The binder covers a largely helical patch of Cytochrome C from Campylobacterota, together with neighbouring loops. The patch combines a nonpolar stretch of phenylalanine, leucine and alanine side chains with a polar region of asparagines, acidic residues and accessible backbone. The binder is an antibody Fv, made of a heavy (VH) and a light (VL) variable domain. All structures and outcomes here are computed predictions, and none comes from an experiment.

Target sequence: MKKIICAIFFGTCLLSTSLYASTVKGKIFYAQYLKPVCGFNGEVMGKKHTVSEWKTFYDNNQLSLAIKALCPNAPLMTTEKDLTNLYHFLSSFASDSGNVPSCN

Starting design: VH: EVQLVQSGAEVKKPGESLKISCKGSGYTFADYWHGWVRQMPGKGLEWMGIILLARGSIRYSPSFQGQVTISADKSITTAYLQWSSLKASDTAMYYCARINYGLGNALDYWGQGTLVTVSS VL: DIVMTQTPLSSPVTLGQPASISCRSSQSLLLLKAFTLLSWLQQRPGQPPRLLIYKASNRFSGVPDRFSGSGAGTDFTLKISRVEAEDVGVYYCMQSLQVPSTFGGGTKVEIK

Backbone model:
């Protein structure tokens, strides 16, 4: 995938890179702390909800419970940074996302 | 442990401004939503609004939108409730509370309250 | 906004006897078929509120086991199995499913 270049790279790419980095951190967090207790990878979890549903859970401070509903053994996520990274990762594989390929 | 300490009681006249504070300690302040709750004399609890500093997010109850300003300062782990022009009907006890998303957004820890009296 | 209705408004109780407080919501408080976002608060005279019960039935840390919460959907109950003098105060239910969160009108528990 070719990124938009330069000011486009650094303007749009800084936003895209920040979102991309957050998505990558979310995937790593899932693999390390959630996959062992859930038994399935995060792309499977992401597909359980739409982009709009994931956003609603995130905006309403319900993301940790939404994850726990899909994976009862999931640990309680207590840091906003981890929740934000998980949100970006899971929503990137939402049921209506069109299976946007992970760049990682 | 987790503590929310509010600023002291205030006696004000109508039309005066006021900013009351709620200092959180014993936890990572920026990781939690904090809310303000009003209790008018002899009345029940009213949810006023919430702030999450980490996202810069503020949400008000429709009844309080435009009536008060909620803010916070991360560097001193303090949330604020502010009026630009107080009314006699603002006489009430004001509580701050921490919102715990692991407990279904329950208000798990409360400040001691700030009594605001607005009279001529 | 979700309207929360509590009954009774006042519950005079003899020491050692049970008390039961009802709360009804204008719509279901169930999140994801898994979690009921209803909490119960106690406000003793002259004190700030404190959390008793979260997610309908879970006791918060330090809350005696004589307090129990039950219910699902729109109908919820707080029970005190044996009322003690320190249980005097006003009890509120609160929904946290939607912003703005909303409280019930309160139920005053007092010793007769």
């Amino acid at each position: 995938m070719k990124k938009i270049i330069c000011a486009i790279f650094f303007g749009t790419c800084l936003l895209s890179t920040s979102l991309y980095a957050s998505t990558v951190k979310g995937k790593i967090f899932y693999a390390q702390y959630l996959k062992p207790v859930c038994g399935f990878n995060g792309e499977v979890m992401g597909k359980k909800h739409t982009v709009s549903e994931w956003k609603t859970f995130y905006d309403n401070n319900q993301l940790s419970l939404a994850i726990k509903a899909l994976c009862p053994n999931a640990p309680l996520m207590t840091t906003e940074k981890d929740l934000t990274n998980l949100y970006h990762f899971l929503s990137s594989f939402a049921s209506d996302s069109g299976n946007v390929p992970s760049c990682n | 442990e987790v503590q929310l300490v509010q600023s002291g009681a205030e006696v004000k006249k109508p039309g005066e401004s006021l900013k009351i504070s709620c200092k959180g300690s014993g936890y990572t302040f920026a990781d939690y939503w904090h809310g303000w709750v009003r209790q008018m004399p002899g009345k029940g609890l009213e949810w006023m609004g919430i702030i999450l500093l980490a996202r810069g997010s503020i949400r008000y109850s429709p009844s309080f939108q435009g009536q008060v300003t909620i803010s916070a300062d991360k560097s001193i782990t303090t949330a604020y409730l502010q009026w630009s022009s107080l009314k006699a009907s603002d006489t009430a006890m004001y509580y701050c509370a921490r919102i715990n998303y692991g407990l279904g957004n329950a208000l798990d820890y409360w400040g001691q309250g700030t009594l605001v009296t607005v009279s001529s | 906004d979700i309207v929360m209705t509590q009954t009774p408004l006042s519950s005079p109780v003899t020491l050692g006897q049970p008390a039961s407080i009802s709360c009804r919501s204008s719509q279901s408080l169930l999140l994801l078929k898994a979690f009921t976002l209803l909490s119960w608060l106690q406000q003793r005279p002259g004190q700030p509120p404190r959390l008793l019960i979260y997610k309908a039935s879970n006791r918060f840390s330090g809350v005696p086991d004589r307090f129990s919460g039950s219910g699902a959907g729109t109908d919820f109950t707080l029970k005190i199995s044996r009322v003690e003098a320190e249980d005097v105060g006003v009890y509120y239910c609160m929904q946290s499913l939607q912003v703005p969160s909303t409280f019930g009108g309160g139920t005053k528990v007092e010793i007769k």

Numbering is sequential along each chain and follows no antibody scheme. Binder residues are marked VH or VL, and unmarked residues belong to the target. Each variant is compared with the reference, the best design so far, which is initially the starting design.

VH asparagine 105 to threonine, in CDR-H3, is predicted to bind more weakly. The asparagine rests against the target's Asn61 and hydrogen bonds to it and to the backbone of Asn60. Threonine keeps the packing but not the bonds, probably because its short, branched side chain cannot reach as the amide does. VH Tyr101 also loses its contact with Met77, and the mutation is dropped.

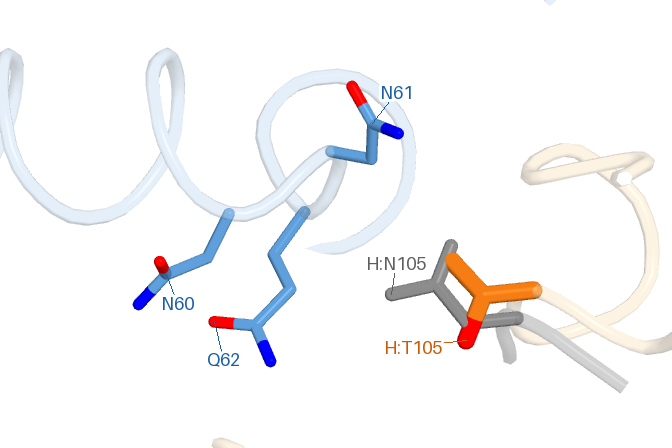
VH asparagine 105 (gray, old) to threonine (orange, new), with target Asn60, Asn61 and Gln62 in blue. Dashes in these pictures mark polar contacts in a single prediction; some don't hold up in repeat predictions, and the text doesn't count them.

VH arginine 55 to asparagine, in CDR-H2, ranks far worse. In the reference, the arginine forms a salt bridge with Glu80, hydrogen bonds to the side chain and backbone of Tyr58, and lies against both residues. The variant cannot be placed reliably on the target, so its contacts are unknown. Asparagine is polar, but it lacks the charge and length that this site seems to need.

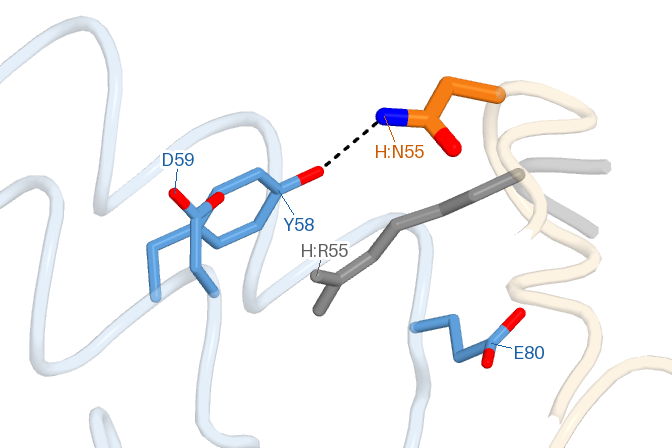
VH arginine 55 to asparagine, with target Tyr58, Asp59 and Glu80.

With VH arginine 55 to phenylalanine, predicted binding is much weaker. Again no dependable binding geometry emerges. The ring offers bulk but can neither pair with the charge of Glu80 nor donate hydrogen bonds to Tyr58, which suggests that size alone is insufficient.

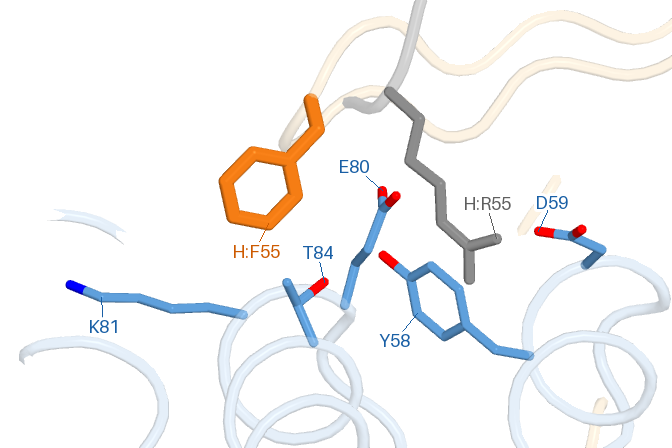
VH arginine 55 to phenylalanine, with target Tyr58, Asp59, Glu80, Lys81 and Thr84.

Combining VH arginine 55 to leucine with VL phenylalanine 35 to glutamine has a strongly negative predicted effect. In the reference, VL Phe35 of CDR-L1 lies on the helical residues Leu65, Lys68 and Ala69. The variant gives up this nonpolar ring along with the arginine's charge, and its placement is too uncertain to interpret. The loss cannot be divided between the mutations, and the starting design remains the reference.

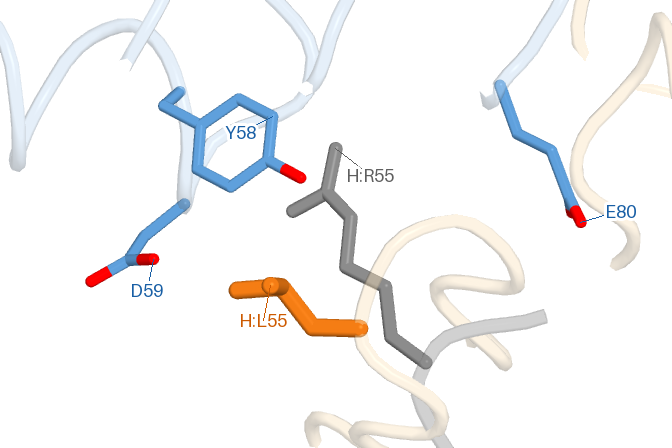
VH arginine 55 to leucine, with target Tyr58, Asp59 and Glu80.

VH asparagine 100 to threonine together with VH tyrosine 101 to isoleucine, both in CDR-H3, is predicted to bind more tightly. VH position 100 makes no lasting contact with the target in either form. The tyrosine touches Asn61, Ser64, Met77, Thr78 and Leu83 and hydrogen bonds to the backbone of Met77 and Thr78, whereas isoleucine touches only Asn61. Elsewhere, VH Trp33 gains a hydrogen bond to Asn61, VH Asn105 bonds to that residue's backbone, and VL Ala34 meets Ala69. Removing the ring may let the surrounding loops settle, though this variant isolates neither mutation. Both are carried into the new reference.

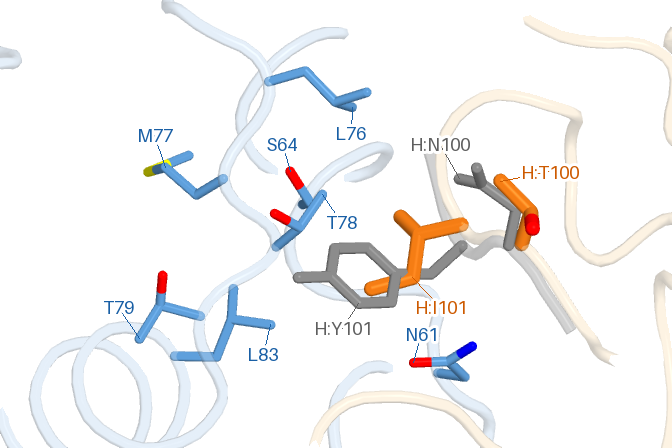
VH tyrosine 101 to isoleucine and VH asparagine 100 to threonine, with target Asn61, Ser64, Met77, Thr78 and Leu83.

VH aspartate 31 to asparagine, in CDR-H1, leaves predicted binding about the same. Either side chain only grazes Thr78 and Glu80, so removing the negative charge appears to matter little, even near a glutamate. The reference keeps aspartate.

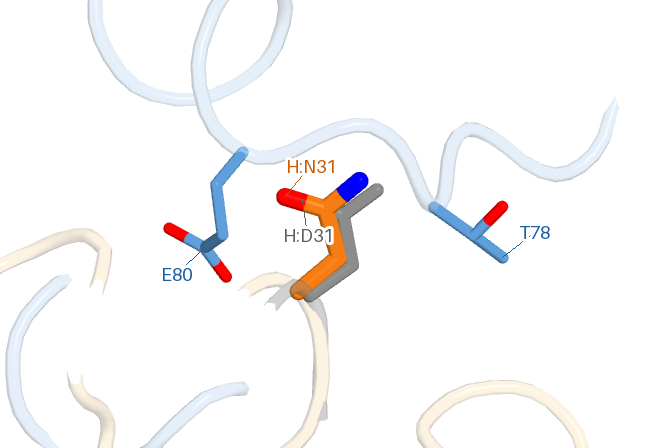
VH aspartate 31 to asparagine, with target Thr78 and Glu80.

VL valine 99 to tyrosine, in CDR-L3, ranks better. Valine hardly reaches Asn60, while the longer tyrosine rests against it. A flat ring can cover an amide side chain well, and this added contact plausibly accounts for the gain. The variant becomes the reference.

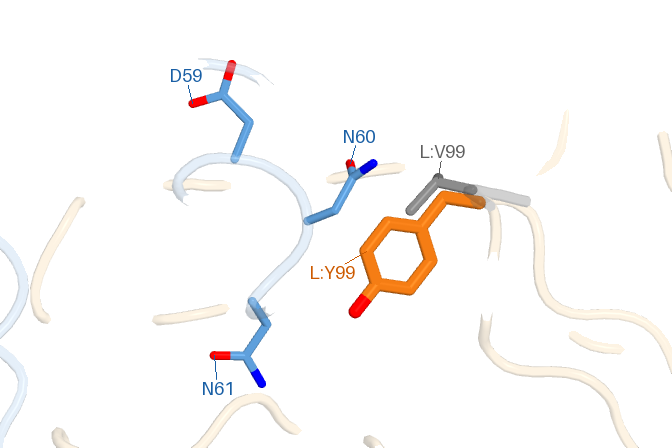
VL valine 99 to tyrosine, with target Asp59, Asn60 and Asn61.

VL phenylalanine 35 to leucine, paired with the reversal of VL tyrosine 99 to valine, is far inferior by the score. Leucine holds on to Leu65 but no longer covers Lys68 or Ala69. The valine makes a backbone hydrogen bond to Asn60 in place of the tyrosine's packing. VH Arg59 gains a salt bridge with Asp59 but loses its bond to Asn60, and VH Asp31 loses contacts with Thr79 and Glu80. Because the reversal undoes an earlier gain, the leucine cannot take all the blame. Neither mutation is kept.

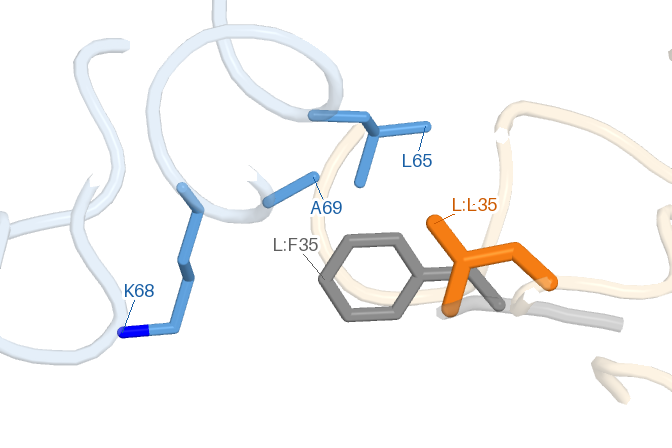
VL phenylalanine 35 to leucine, with target Leu65, Lys68 and Ala69.

For VH isoleucine 101 to phenylalanine, predicted binding is much weaker. The ring keeps the contact with Asn61 and reaches Ser64, Met77, Thr78 and Leu83, much as the original tyrosine does, while VH Trp33 loses its hydrogen bond to Asn61. Touching more of the target is no advantage here. One reading is that an aromatic ring at this position disturbs the fit around Asn61, though the contacts do not explain so large a loss.

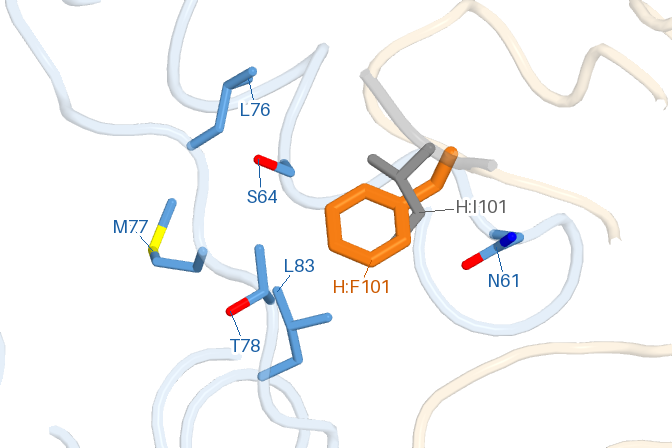
VH isoleucine 101 to phenylalanine, with target Asn61, Ser64, Leu76, Met77, Thr78 and Leu83.

VH tryptophan 33 to tyrosine, in CDR-H1, ranks far worse. Tryptophan both lies against Asn61 and hydrogen bonds to it. Tyrosine preserves the packing but bonds to Glu80 instead, and hydrogen bonds from VH Asp31 to the Glu80 backbone and from VH Arg55 to the Tyr58 backbone disappear. The indole's shape and donor position seem to suit the surrounding polar network better than the phenol's.

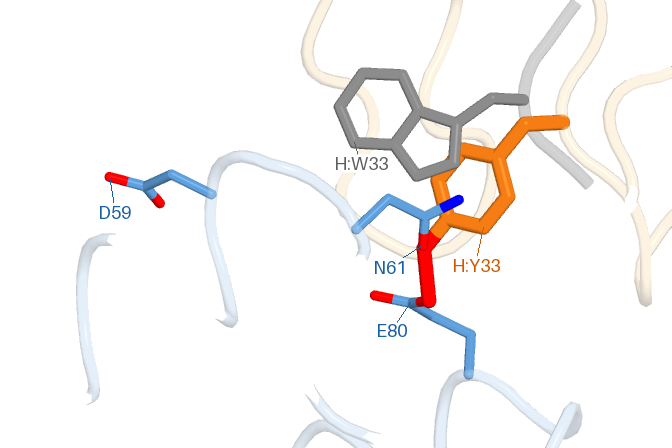
VH tryptophan 33 to tyrosine, with target Asp59, Asn61 and Glu80.

The predicted effect of VH arginine 55 to tyrosine is strongly negative. Tyrosine sits against Glu80 without a salt bridge, and all the arginine's contacts with Tyr58 are gone. VH Asp31 and VH Arg59 lose contacts too, and new VL contacts with Phe57 and Gln62 do not make up the difference. A hydroxyl is apparently no substitute for the charged guanidinium group.

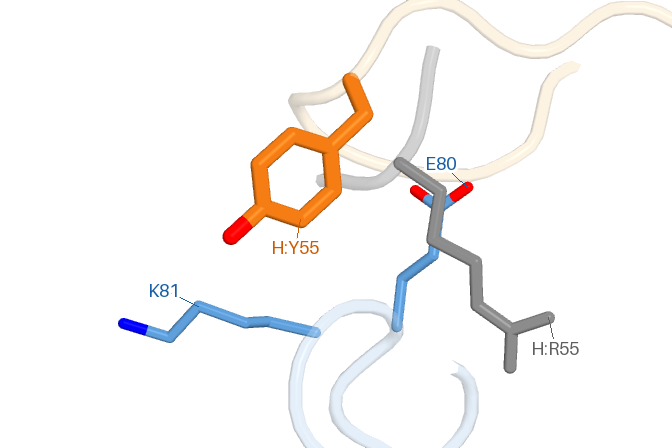
VH arginine 55 to tyrosine, with the old binder superimposed on the new pose beside target Glu80 and Lys81.

VH isoleucine 101 to serine ranks about level with the reference. Serine still touches Asn61, although VH Trp33 loses its bond to that residue and VH Asn105 loses its bond to the Asn61 backbone. The position thus seems to accept small polar or aliphatic side chains more readily than a ring. The result also suggests that the lost VH Trp33 bond alone does not explain the phenylalanine outcome at this site. Isoleucine stays.

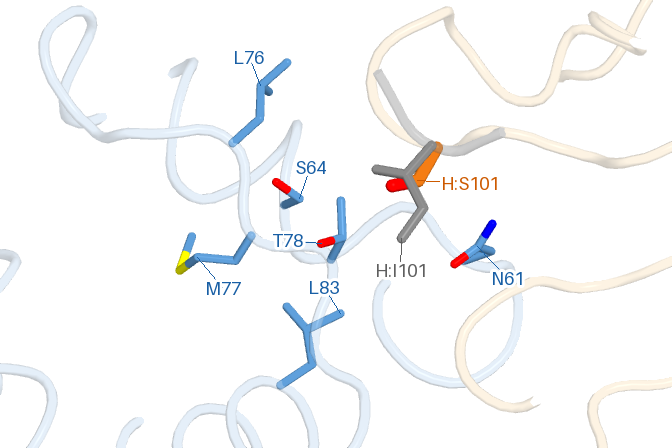
VH isoleucine 101 to serine, with target Asn61, Ser64, Leu76, Met77, Thr78 and Leu83.

VH arginine 55 to phenylalanine, now made in the current reference, is predicted to bind much more weakly. This time the complex can be interpreted: the ring leans on Glu80, with no salt bridge and no contact with Tyr58. As with tyrosine, VH Asp31 and VH Arg59 lose contacts. New backbone hydrogen bonds from VH Ala54 to Glu80 and from VL Tyr99 to Asn60 fail to compensate.

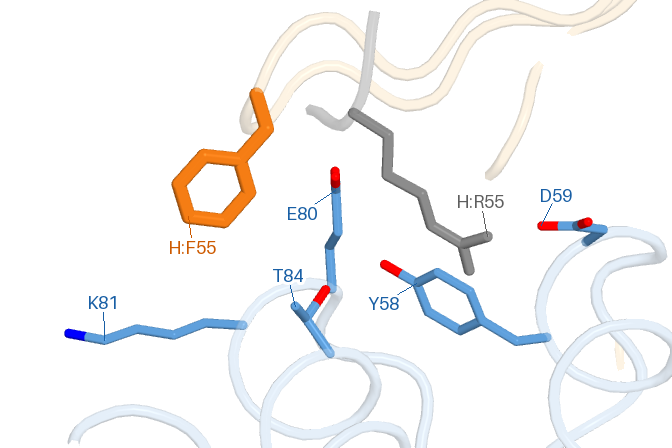
VH arginine 55 to phenylalanine, beside target Tyr58, Asp59, Glu80, Lys81 and Thr84.

With VL leucine 31 to phenylalanine, in CDR-L1, predicted binding is stronger. Leucine touches Gln62 and Leu65, and phenylalanine keeps both while extending to Phe57 and Ala66. The broader ring probably covers this mostly nonpolar helical surface more completely. The mutation joins the reference.

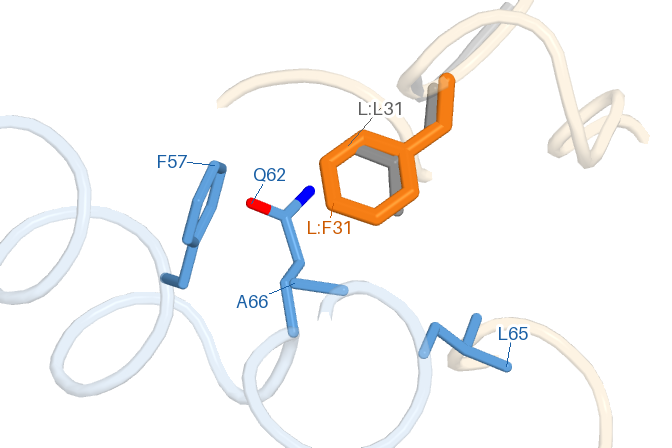
VL leucine 31 to phenylalanine, with target Phe57, Gln62, Leu65 and Ala66.

VH arginine 55 to valine is far inferior by the score. Valine touches Glu80 but offers it no opposite charge and falls short of Tyr58. VH Asp31 also loses its bond to the Glu80 backbone. Like the other replacements here, valine lacks arginine's combination of reach, charge and hydrogen bond donors, which is the likely common cause.

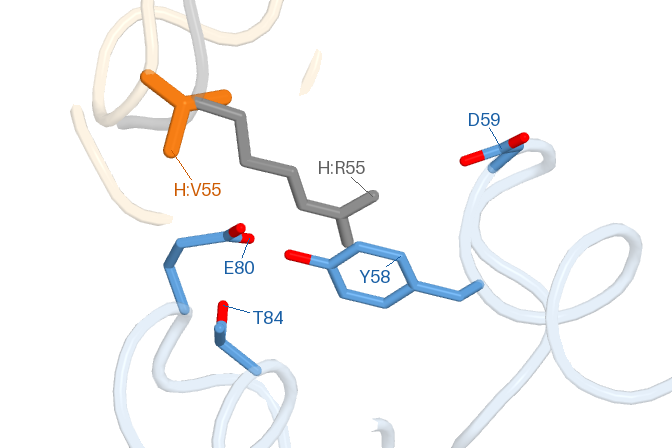
VH arginine 55 to valine, with target Tyr58, Asp59, Glu80 and Thr84.

Together, VH tryptophan 33 to tyrosine and VH isoleucine 101 to phenylalanine rank far worse. The tyrosine stays against Asn61 but bonds to the Asp59 backbone instead, while the phenylalanine adds contacts with Thr78 and Leu83. VH Arg55 loses its bond to the Tyr58 side chain, and VH Arg59 its bond to the Asp59 backbone. Each mutation is unfavorable alone in an earlier reference, and pairing them brings no rescue.

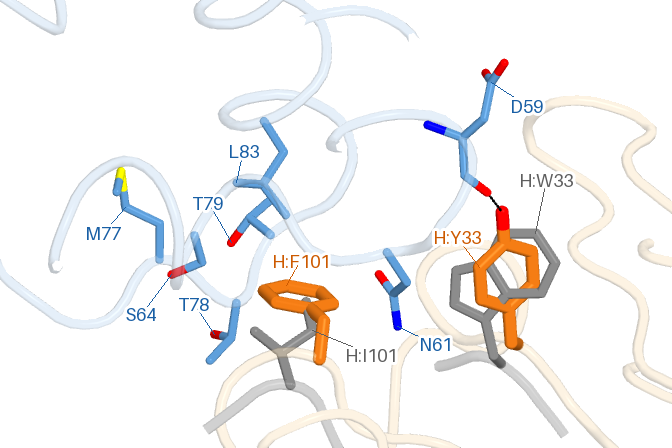
VH isoleucine 101 to phenylalanine and VH tryptophan 33 to tyrosine, with target Asp59, Asn61, Thr78 and Leu83.

VH tryptophan 33 to asparagine is predicted to bind more weakly. The amide retains a hydrogen bond to Asn61 but not the ring's packing. VH Arg55 gains a salt bridge with Asp59 while losing its bond to the Tyr58 side chain, and VH Asp31 and VH Leu52 lose contacts with Glu80. Asparagine and tyrosine each reproduce only part of what tryptophan does at Asn61, and both unsettle nearby contacts, which may be why neither matches it.

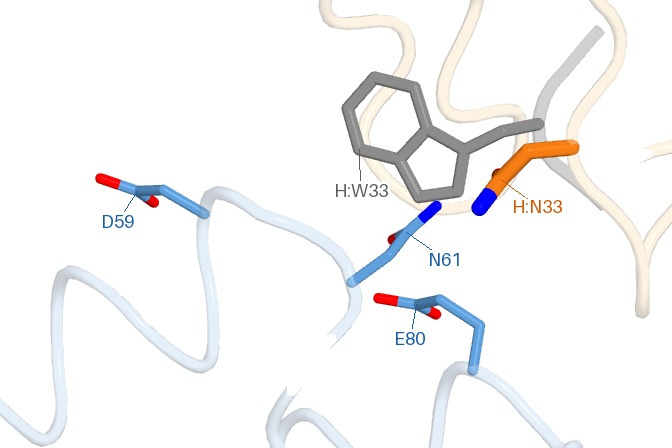
VH tryptophan 33 to asparagine, with target Asp59, Asn61 and Glu80.

The best design overall carries VH asparagine 100 to threonine, VH tyrosine 101 to isoleucine, VL valine 99 to tyrosine and VL leucine 31 to phenylalanine. It ranks far better than the starting design, and its interface is modelled with confidence.

Final design: VH: EVQLVQSGAEVKKPGESLKISCKGSGYTFADYWHGWVRQMPGKGLEWMGIILLARGSIRYSPSFQGQVTISADKSITTAYLQWSSLKASDTAMYYCARITIGLGNALDYWGQGTLVTVSS VL: DIVMTQTPLSSPVTLGQPASISCRSSQSLLFLKAFTLLSWLQQRPGQPPRLLIYKASNRFSGVPDRFSGSGAGTDFTLKISRVEAEDVGVYYCMQSLQYPSTFGGGTKVEIK

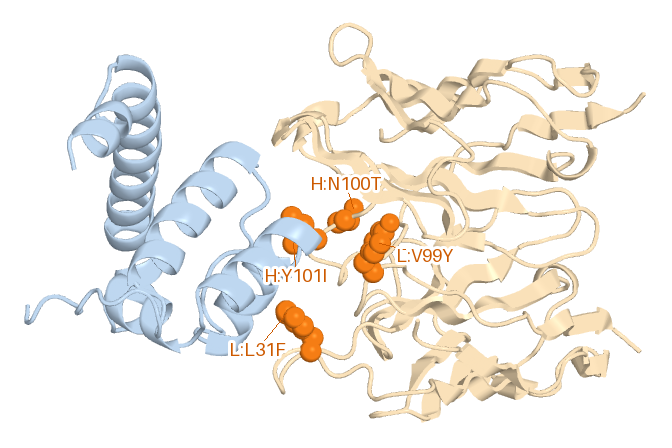
The whole final complex, with the target in pale blue, the binder in pale orange and the side chains that differ from the start as orange spheres.

On the polar side of this target, the predictions favor arginine at VH 55 to span Tyr58 and Glu80, tryptophan at VH 33 against Asn61, and asparagine at VH 105 to hydrogen bond with Asn60 and Asn61. At VH 101 they favor a non-aromatic residue, with isoleucine and serine about equal alongside VH Thr100, whose own contribution is untested. VH 31 accepts either aspartate or asparagine.

On the helical surface from Phe57 to Ala69, they favor broad nonpolar cover from phenylalanine at VL 31, next to VL Leu32 and VL Phe35. The case for VL Phe35 is less direct, since it is only ever changed in pairs. Tyrosine is preferred to valine at VL 99, although its packing on Asn60 is not among the final model's steady contacts.

The changes to avoid are uncharged replacements for VH Arg55, smaller side chains in place of VH Trp33 or VH Asn105, and phenylalanine at VH 101, even though that ring touches more of the target.